The target is an SDR family NAD(P)-dependent oxidoreductase from Enterobacterales.

Target sequence: MGTHCEHILYWRDLSKPATDGFTRSECCINNLTRSLALSVAPDGILVNAIGVGAVTTDNWAQNMLPNVRNRRPELADKTDKEVMALLGREKTPVGRFGLPEDIAAIAAFLLSDRNQFVTGQTIEASGGADRFM

Starting minibinder: MSNKKKIKKLIKKIKKLNVSPGDKKKYKELEKLLKELIKLGNAGEGRFPLVYYKKKNISKESEKLIDEAYKELE

Predicted complex (target, then binder):
Amino acid sequence: MGTHCEHILYWRDLSKPATDGFTRSECCINNLTRSLALSVAPDGILVNAIGVGAVTTDNWAQNMLPNVRNRRPELADKTDKEVMALLGREKTPVGRFGLPEDIAAIAAFLLSDRNQFVTGQTIEASGGADRFM
Amino acid sequence: MSNKKKIKKLIKKIKKLNVSPGDKKKYKELEKLLKELIKLGNAGEGRFPLVYYKKKNISKESEKLIDEAYKELE
Repeated sequence: MGTHCEHILYWRDLSKPATDGFTRSECCINNLTRSLALSVAPDGILVNAIGVGAVTTDNWAQNMLPNVRNRRPELADKTDKEVMALLGREKTPVGRFGLPEDIAAIAAFLLSDRNQFVTGQTIEASGGADRFM
Repeated sequence: MSNKKKIKKLIKKIKKLNVSPGDKKKYKELEKLLKELIKLGNAGEGRFPLVYYKKKNISKESEKLIDEAYKELE
């Protein structure tokens, strides 16, 4: 008799546009997460979601930095690194953009046997960049 | 291959990965796959991947509820 552990990443298509705030689609995900978690908990299934904010990738930075420099001429002679550091400080209370590694760390915890008790939660991972309140 | 197809393949790999207590190798592999998934998703803001953990041999009722929830999010 062994305890078998599986995890399912319930992935919504991330190619959809980022929102300027709380959307109906995000509300439905939060409510579904809680409702599903309660329904399947008797089977030992844990269900959570992650709200991602203020995370950068190389592709995102390459696409956005020219526009930032055009809008803010005082940044025209700064390096990409300097501009990203400034934007990260402005965007987040933590003082930097998040990286994919930051999100992967919390996701791996939630999807593994290290998580035995957290369920029905949408965990905001944004460095304190607040999308509401 | 489009990012959408790459994302679907990564999700399938993650779903098959069973990380037992103390299996550091599989835990590192899970983190690696999740890192790649997040990079491909271009998830700068506002995205909510739904993440869960379940036992094998779950009841048919729970399988049905999970399948219905997934379809509702499509």

Nothing here was measured: all structures and outcomes are computed predictions.

Round 1, Tyr53Phe+Lys55Leu, is predicted to destabilize the complex greatly. The binder's strand residue Tyr53 and loop residue Lys55 only graze the target, near Glu6, and the variant has no reliable pose. Such light contacts do not explain the loss.

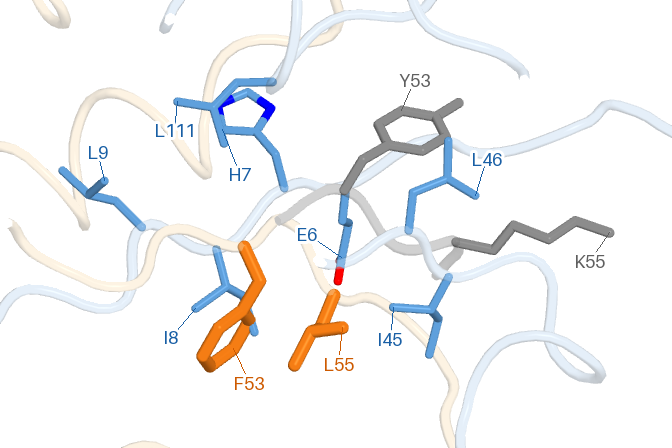
Tyr53Phe+Lys55Leu overlaid on the earlier pose, with old side chains gray, new ones orange and target residues, including Glu6 and Ile45, blue. These views use one predicted model apiece and draw its polar contacts as dashes; the description keeps to bonds found in a majority of the models.

In round 2, Gly46Phe+Ser59Tyr+Ile66Trp is predicted to be strongly deleterious. Originally, strand residue Gly46 pairs with the backbone of target Val52, loop residue Ser59 hydrogen-bonds to target Asp43, and Ile66 in helix 3 rests on target Leu36. No convincing pose remains, perhaps because the added rings do not fit.

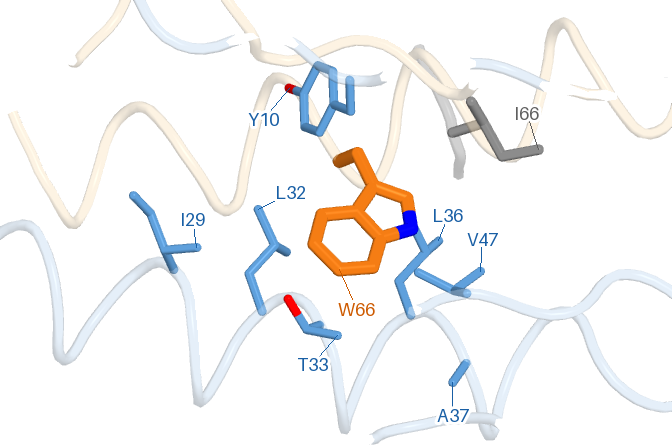
Ile66Trp overlaid on the earlier pose, near target Leu32 and Leu36.

Round 3, Ile38Val+Phe48Pro, is predicted to be neutral and is not kept. In helix 2, Val38 retains target Pro100 and Ile103 and trades Ala104 for Trp11, while Pro48 gives up only faint strand contacts. The pose shifts, and new contacts elsewhere may offset the lost bond between binder Gly46 and target Val52.

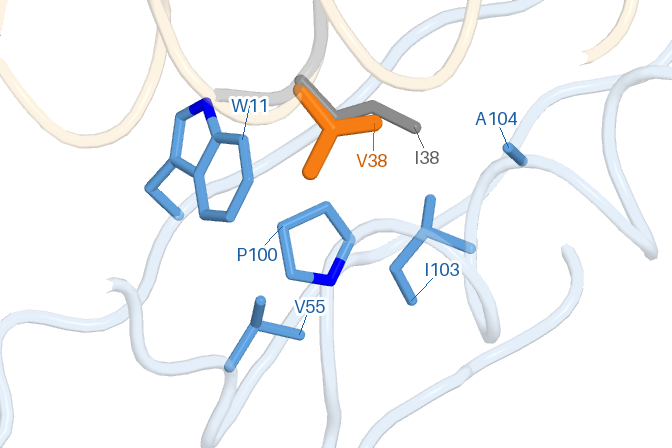
Ile38Val with target Trp11, Pro100 and Ile103.

Leu37Gln+Ser59Ile, in round 4, is a much poorer predicted binder. It puts a polar group where helix 2 meets target Leu9 and Trp11, and removes the hydroxyl that bonds to target Asp43. Either change could explain why no dependable pose emerges.

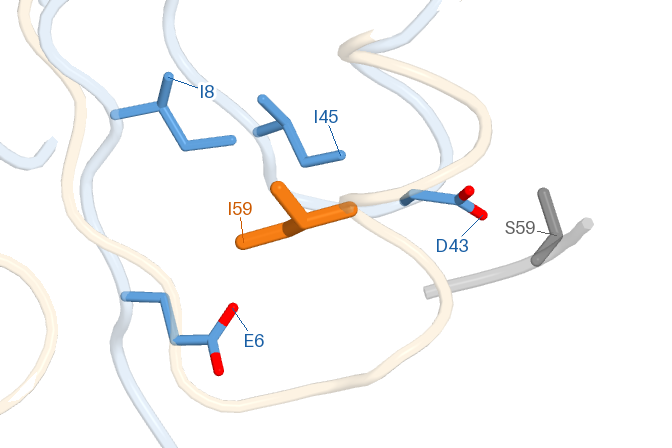
Ser59Ile overlaid on the earlier pose, near target Asp43 and Ile45.

Round 5, Val19Leu+Glu45Asp, is predicted to be harmful. Both sit in loops: Leu19 gains a backbone bond to target Cys5 and contact with His7, while Asp45 stays peripheral. The cost may lie elsewhere, as binder Lys35 loses its salt bridge to target Glu101 and binder Tyr27 leaves target Arg114.

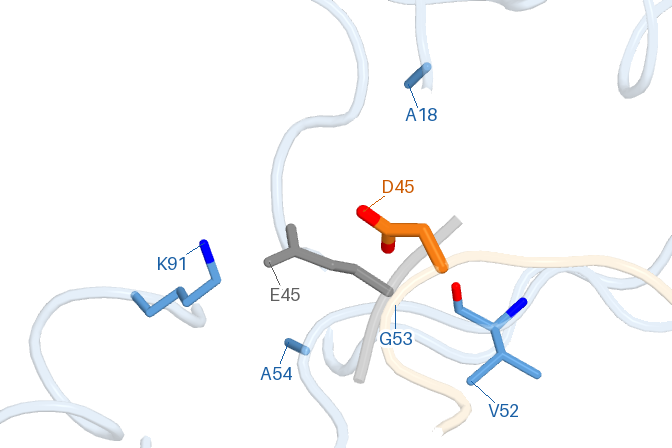
Glu45Asp with target Val52, Gly53 and Ala54.

In round 6, Asn18Ile+Val51Ser+Ser62Met is predicted to destabilize the complex severely. Loop residue Asn18 and strand residue Val51 hardly engage the target, but Ser62 in helix 3 touches target Val40 and bonds to Asp43. Losing that small polar side chain may contribute to the lack of a credible pose.

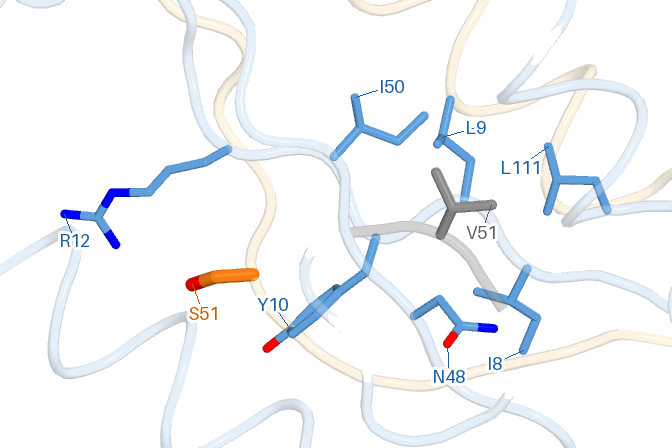
Val51Ser overlaid on the earlier pose, near target Ile8 and Leu111.

Round 7, Pro21Lys+Leu50Ile+Lys56Pro, gives a better predicted binder, which replaces the start as the best design so far. Where strand residue Leu50 skims the surface, Ile50 nestles among target Leu9, Ile50, Ala107, Leu110 and Leu111 and pairs with the Asn48 backbone. In the loops, Lys21 adds a backbone bond to target Asp113, and Pro56 settles against target His4. Beta-branched isoleucine suits both a strand and a hydrophobic pocket, though its effect is not isolated.

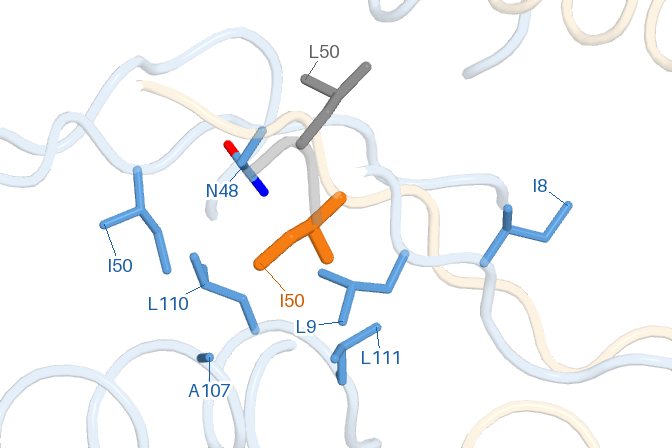
Leu50Ile near target Leu9, Asn48 and Leu111, with the old binder overlaid on the new pose.

Gly46Met+Pro56Arg+Leu73Phe, in round 8, is predicted to be deleterious. Met46 touches target Trp11 and Val52 but loses the Val52 backbone bond, and Phe73 in helix 3 loses its hold on target Arg12. Arg56 still meets target His4. The added bulk apparently fails to repay the lost hydrogen bonds.

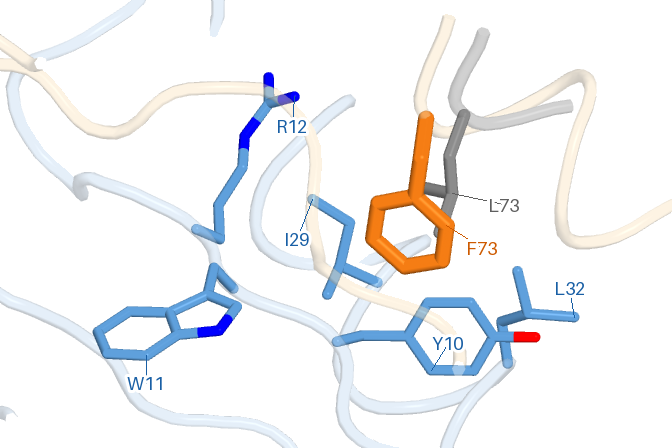
Leu73Phe with target Tyr10, Arg12, Ile29 and Leu32.

Round 9, Asn18Lys+Arg47Lys+Tyr52Val, is predicted to destabilize the complex. In the binder's strand, Arg47 forms salt bridges with target Glu26 and Glu124 and a hydrogen bond with Asn30. Lysine keeps none, suggesting that charge alone is insufficient. Val52 also loses the tyrosine's bonds to target Leu46 and Asp113, while Lys18 remains marginal.

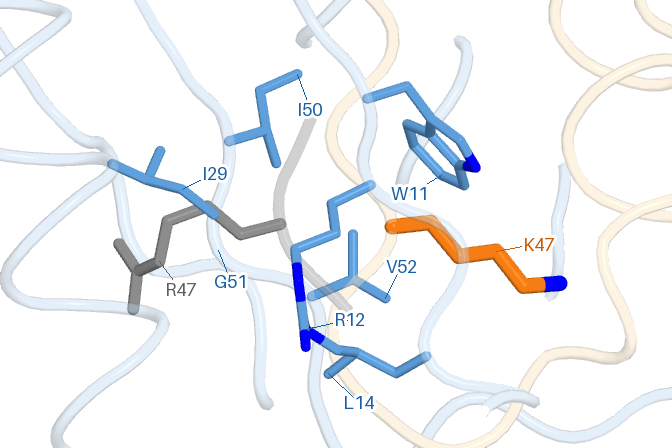
Arg47Lys with target Trp11, Arg12 and Ile50.

In round 10, Glu31Lys+Pro49Gln yields a poorer predicted binder. Lys31 in helix 2 reaches target Ala108, and strand residue Gln49 moves from target Tyr10 to Trp11, pairing with the target Ile50 backbone. Binder Arg47 loses its salt bridge to target Glu26, which may outweigh these gains.

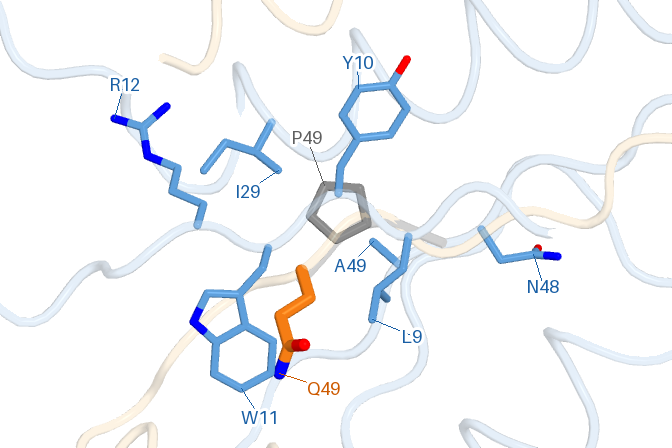
Pro49Gln with target Tyr10, Trp11 and Ile29.

Round 11, Pro49Ile+Tyr53Ala, is predicted to be beneficial, and both mutations join the best design so far. Ile49 pairs with the backbone of target Tyr10 and leans on Ile29. Ala53 exchanges contacts with target Cys5 and Ile45 for a backbone bond to Glu6, and binder Lys54 pairs with target Gly44. Fuller strand pairing is a plausible cause. Glutamine also restores the amide hydrogen that proline lacks, so isoleucine's shape or the accompanying alanine may matter too.

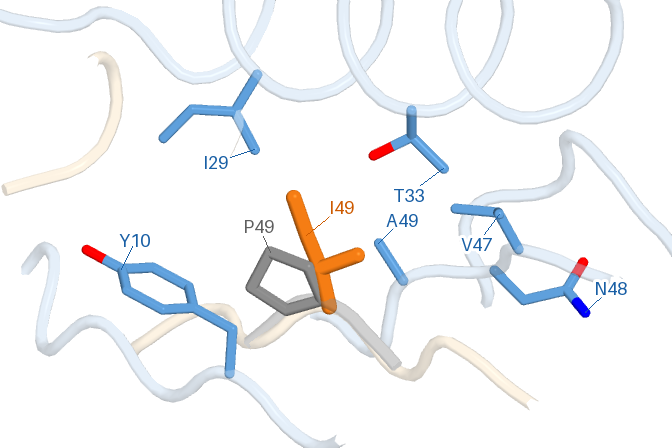
Pro49Ile with target Tyr10, Ile29 and Thr33.

Val19Ile+Ile58Ala, in round 12, is predicted to be harmful. Ile19 stays at the fringe, while loop residue Ala58 only brushes target Ile45, which isoleucine contacts firmly. That loss may contribute, as may binder Arg47 giving up its backbone bond to target Arg12.

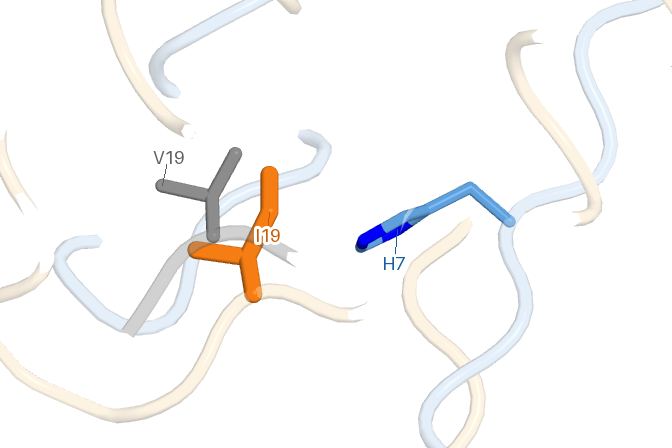
Val19Ile beside target His7.

Round 13, Ile11Asp+Tyr27Asn+Ser62Ala, is predicted to be highly deleterious. Tyr27 in helix 2 lies against target Ala108, Ser112 and Arg114 and bonds to the Phe109 backbone, and asparagine loses nearly all of this. Ala62 drops the hydrogen bond to target Asp43. Asp11 hardly meets the target, but its charge could disturb helix 1.

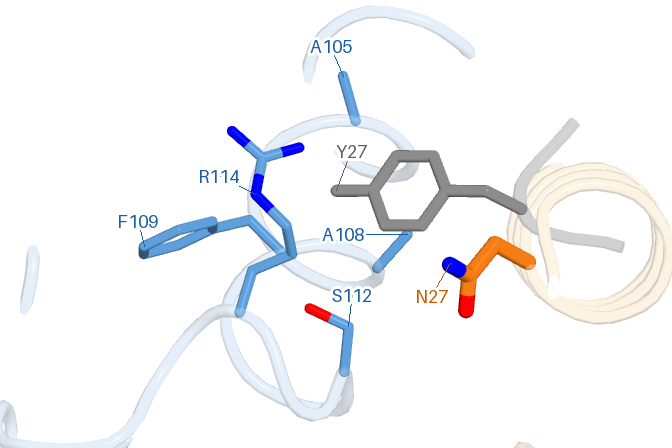
Tyr27Asn with target Ala108, Phe109, Ser112 and Arg114.

In round 14, Ile38Gln+Phe48Leu is predicted to destabilize the complex. Gln38 keeps target Pro100 and Ile103, though it is a polar partner for them. Binder Phe48 by now fills a hydrophobic pocket, where leucine retains target Trp11 and Ile50 but loses Leu9, Val52, Ile103 and Ala107, probably underfilling the site.

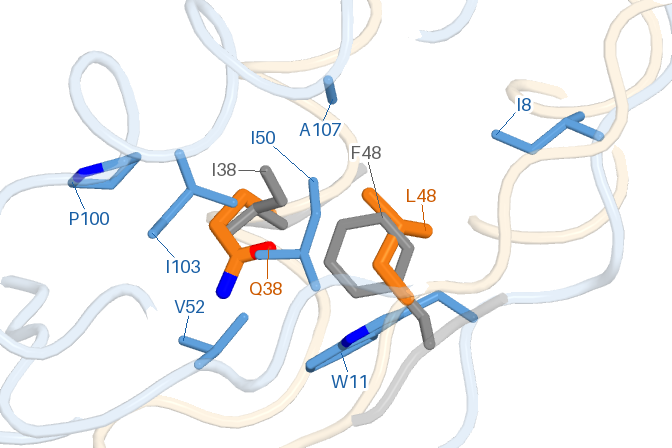
Ile38Gln+Phe48Leu with target Trp11, Ile50, Pro100 and Ile103.

Round 15, Ile11Val+Tyr27Trp+Tyr52Trp, produces a far poorer predicted binder. Trp27 keeps its neighbors but loses the bond to target Phe109. Trp52 loses its bonds to target Leu46 and Asp113 and its close packing, and Val11 makes no lasting contact. Tyrosine's size and hydroxyl may matter at either site.

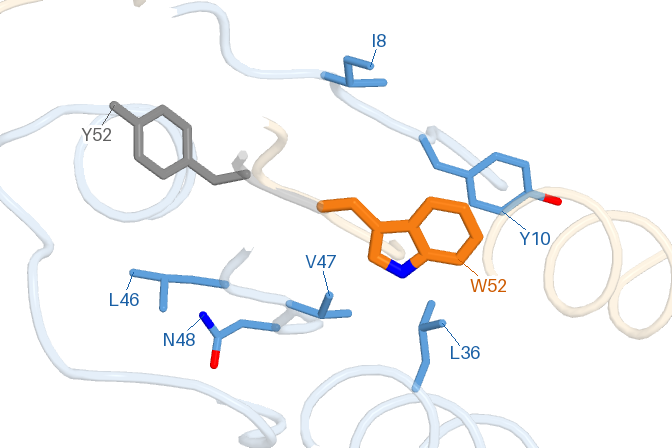
Tyr52Trp near target Leu46 and Val47, with the old binder overlaid on the new pose.

Leu34Tyr+Lys35Tyr, in round 16, is predicted to be very harmful. In helix 2, Tyr34 keeps target Ala104 and Ala107 and swaps Ala108 for Leu9 and Leu111, while Tyr35 stays on target Pro100 and Glu101. The contacts do not explain so large a drop, although crowding is possible.

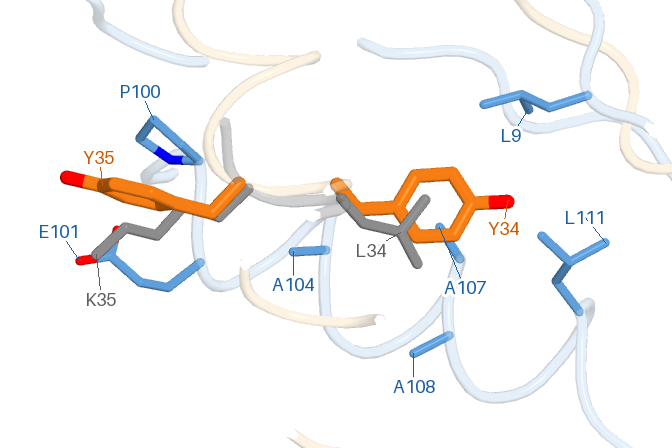
Leu34Tyr+Lys35Tyr with target Pro100, Glu101, Ala104 and Ala107.

In round 17, Ile14Trp+Lys21Arg is predicted to destabilize the complex sharply. Trp14 in helix 1 reaches target Leu9, and Arg21 trades its backbone bond to target Asp113 for a salt bridge. However, binder Tyr27 loses its hold on target Phe109 and Arg114, and binder Lys15 leaves target His7, suggesting that the bulkier residues unsettle their surroundings.

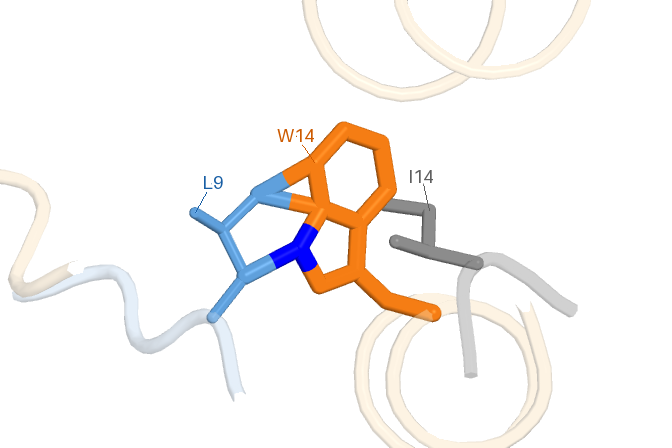
Ile14Trp beside target Leu9, with the old binder overlaid on the new pose.

Round 18, Leu37Lys+Tyr52His+Glu74Asp, is predicted to be deleterious. Lys37 abandons target Leu9, and terminal Asp74 makes no stable contact. His52 keeps the pairing with target Leu46 and finds new hydrogen bonds, but no longer lies against target His7. Lost nonpolar contact is a plausible cause.

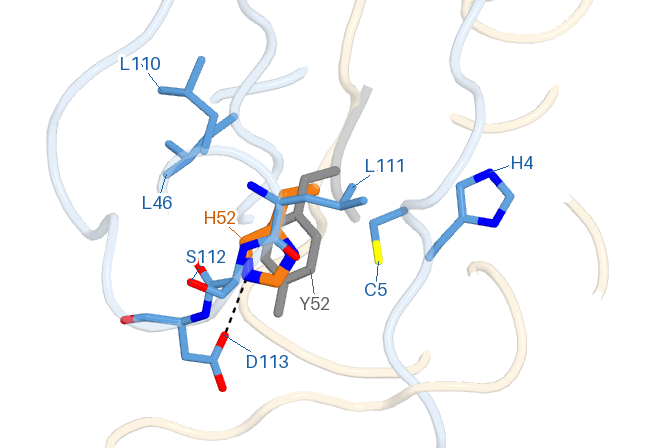
Tyr52His with target Leu46, Leu111, Ser112 and Asp113.

The best design overall comes from round 11 and carries Pro21Lys+Pro49Ile+Leu50Ile+Tyr53Ala+Lys56Pro. It is a better predicted binder than the start, with a confidently modelled interface.

Final sequence: MSNKKKIKKLIKKIKKLNVSKGDKKKYKELEKLLKELIKLGNAGEGRFIIVYAKKPNISKESEKLIDEAYKELE

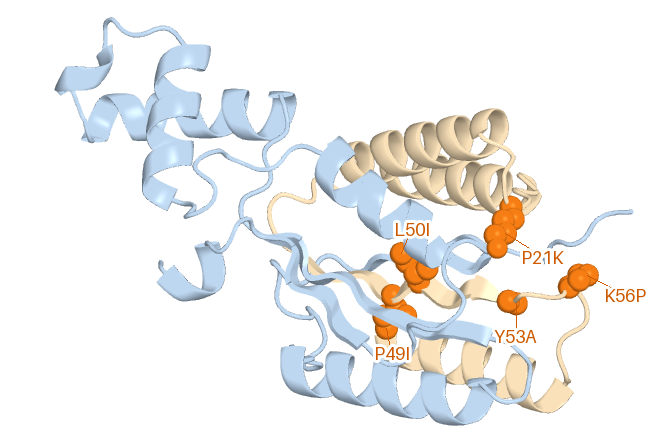
The whole final complex, with the target pale blue, the binder pale orange and side chains that differ from the start as orange spheres.

The predictions favor a binder strand, residues 46 to 53, that pairs with target backbone along Glu6 to Arg12 on one side and Leu46 to Val52 on the other. Since mutations always come in groups, individual preferences are inferences. The strand favors Arg47 for target Glu26 and Glu124, Phe48 for the hydrophobic pocket, isoleucine at 49 and 50, Tyr52 beside target Asp113, and alanine at 53.

Around the strand, the predictions favor binder Tyr27 bonded to target Phe109, aliphatic side chains at 34, 37, 38 and 58, and serines at 59 and 62 for target Asp43. They argue against added bulk at binder positions 14, 34 and 46, polar residues at hydrophobic contacts, and replacing Tyr27 or Tyr52, even with another aromatic.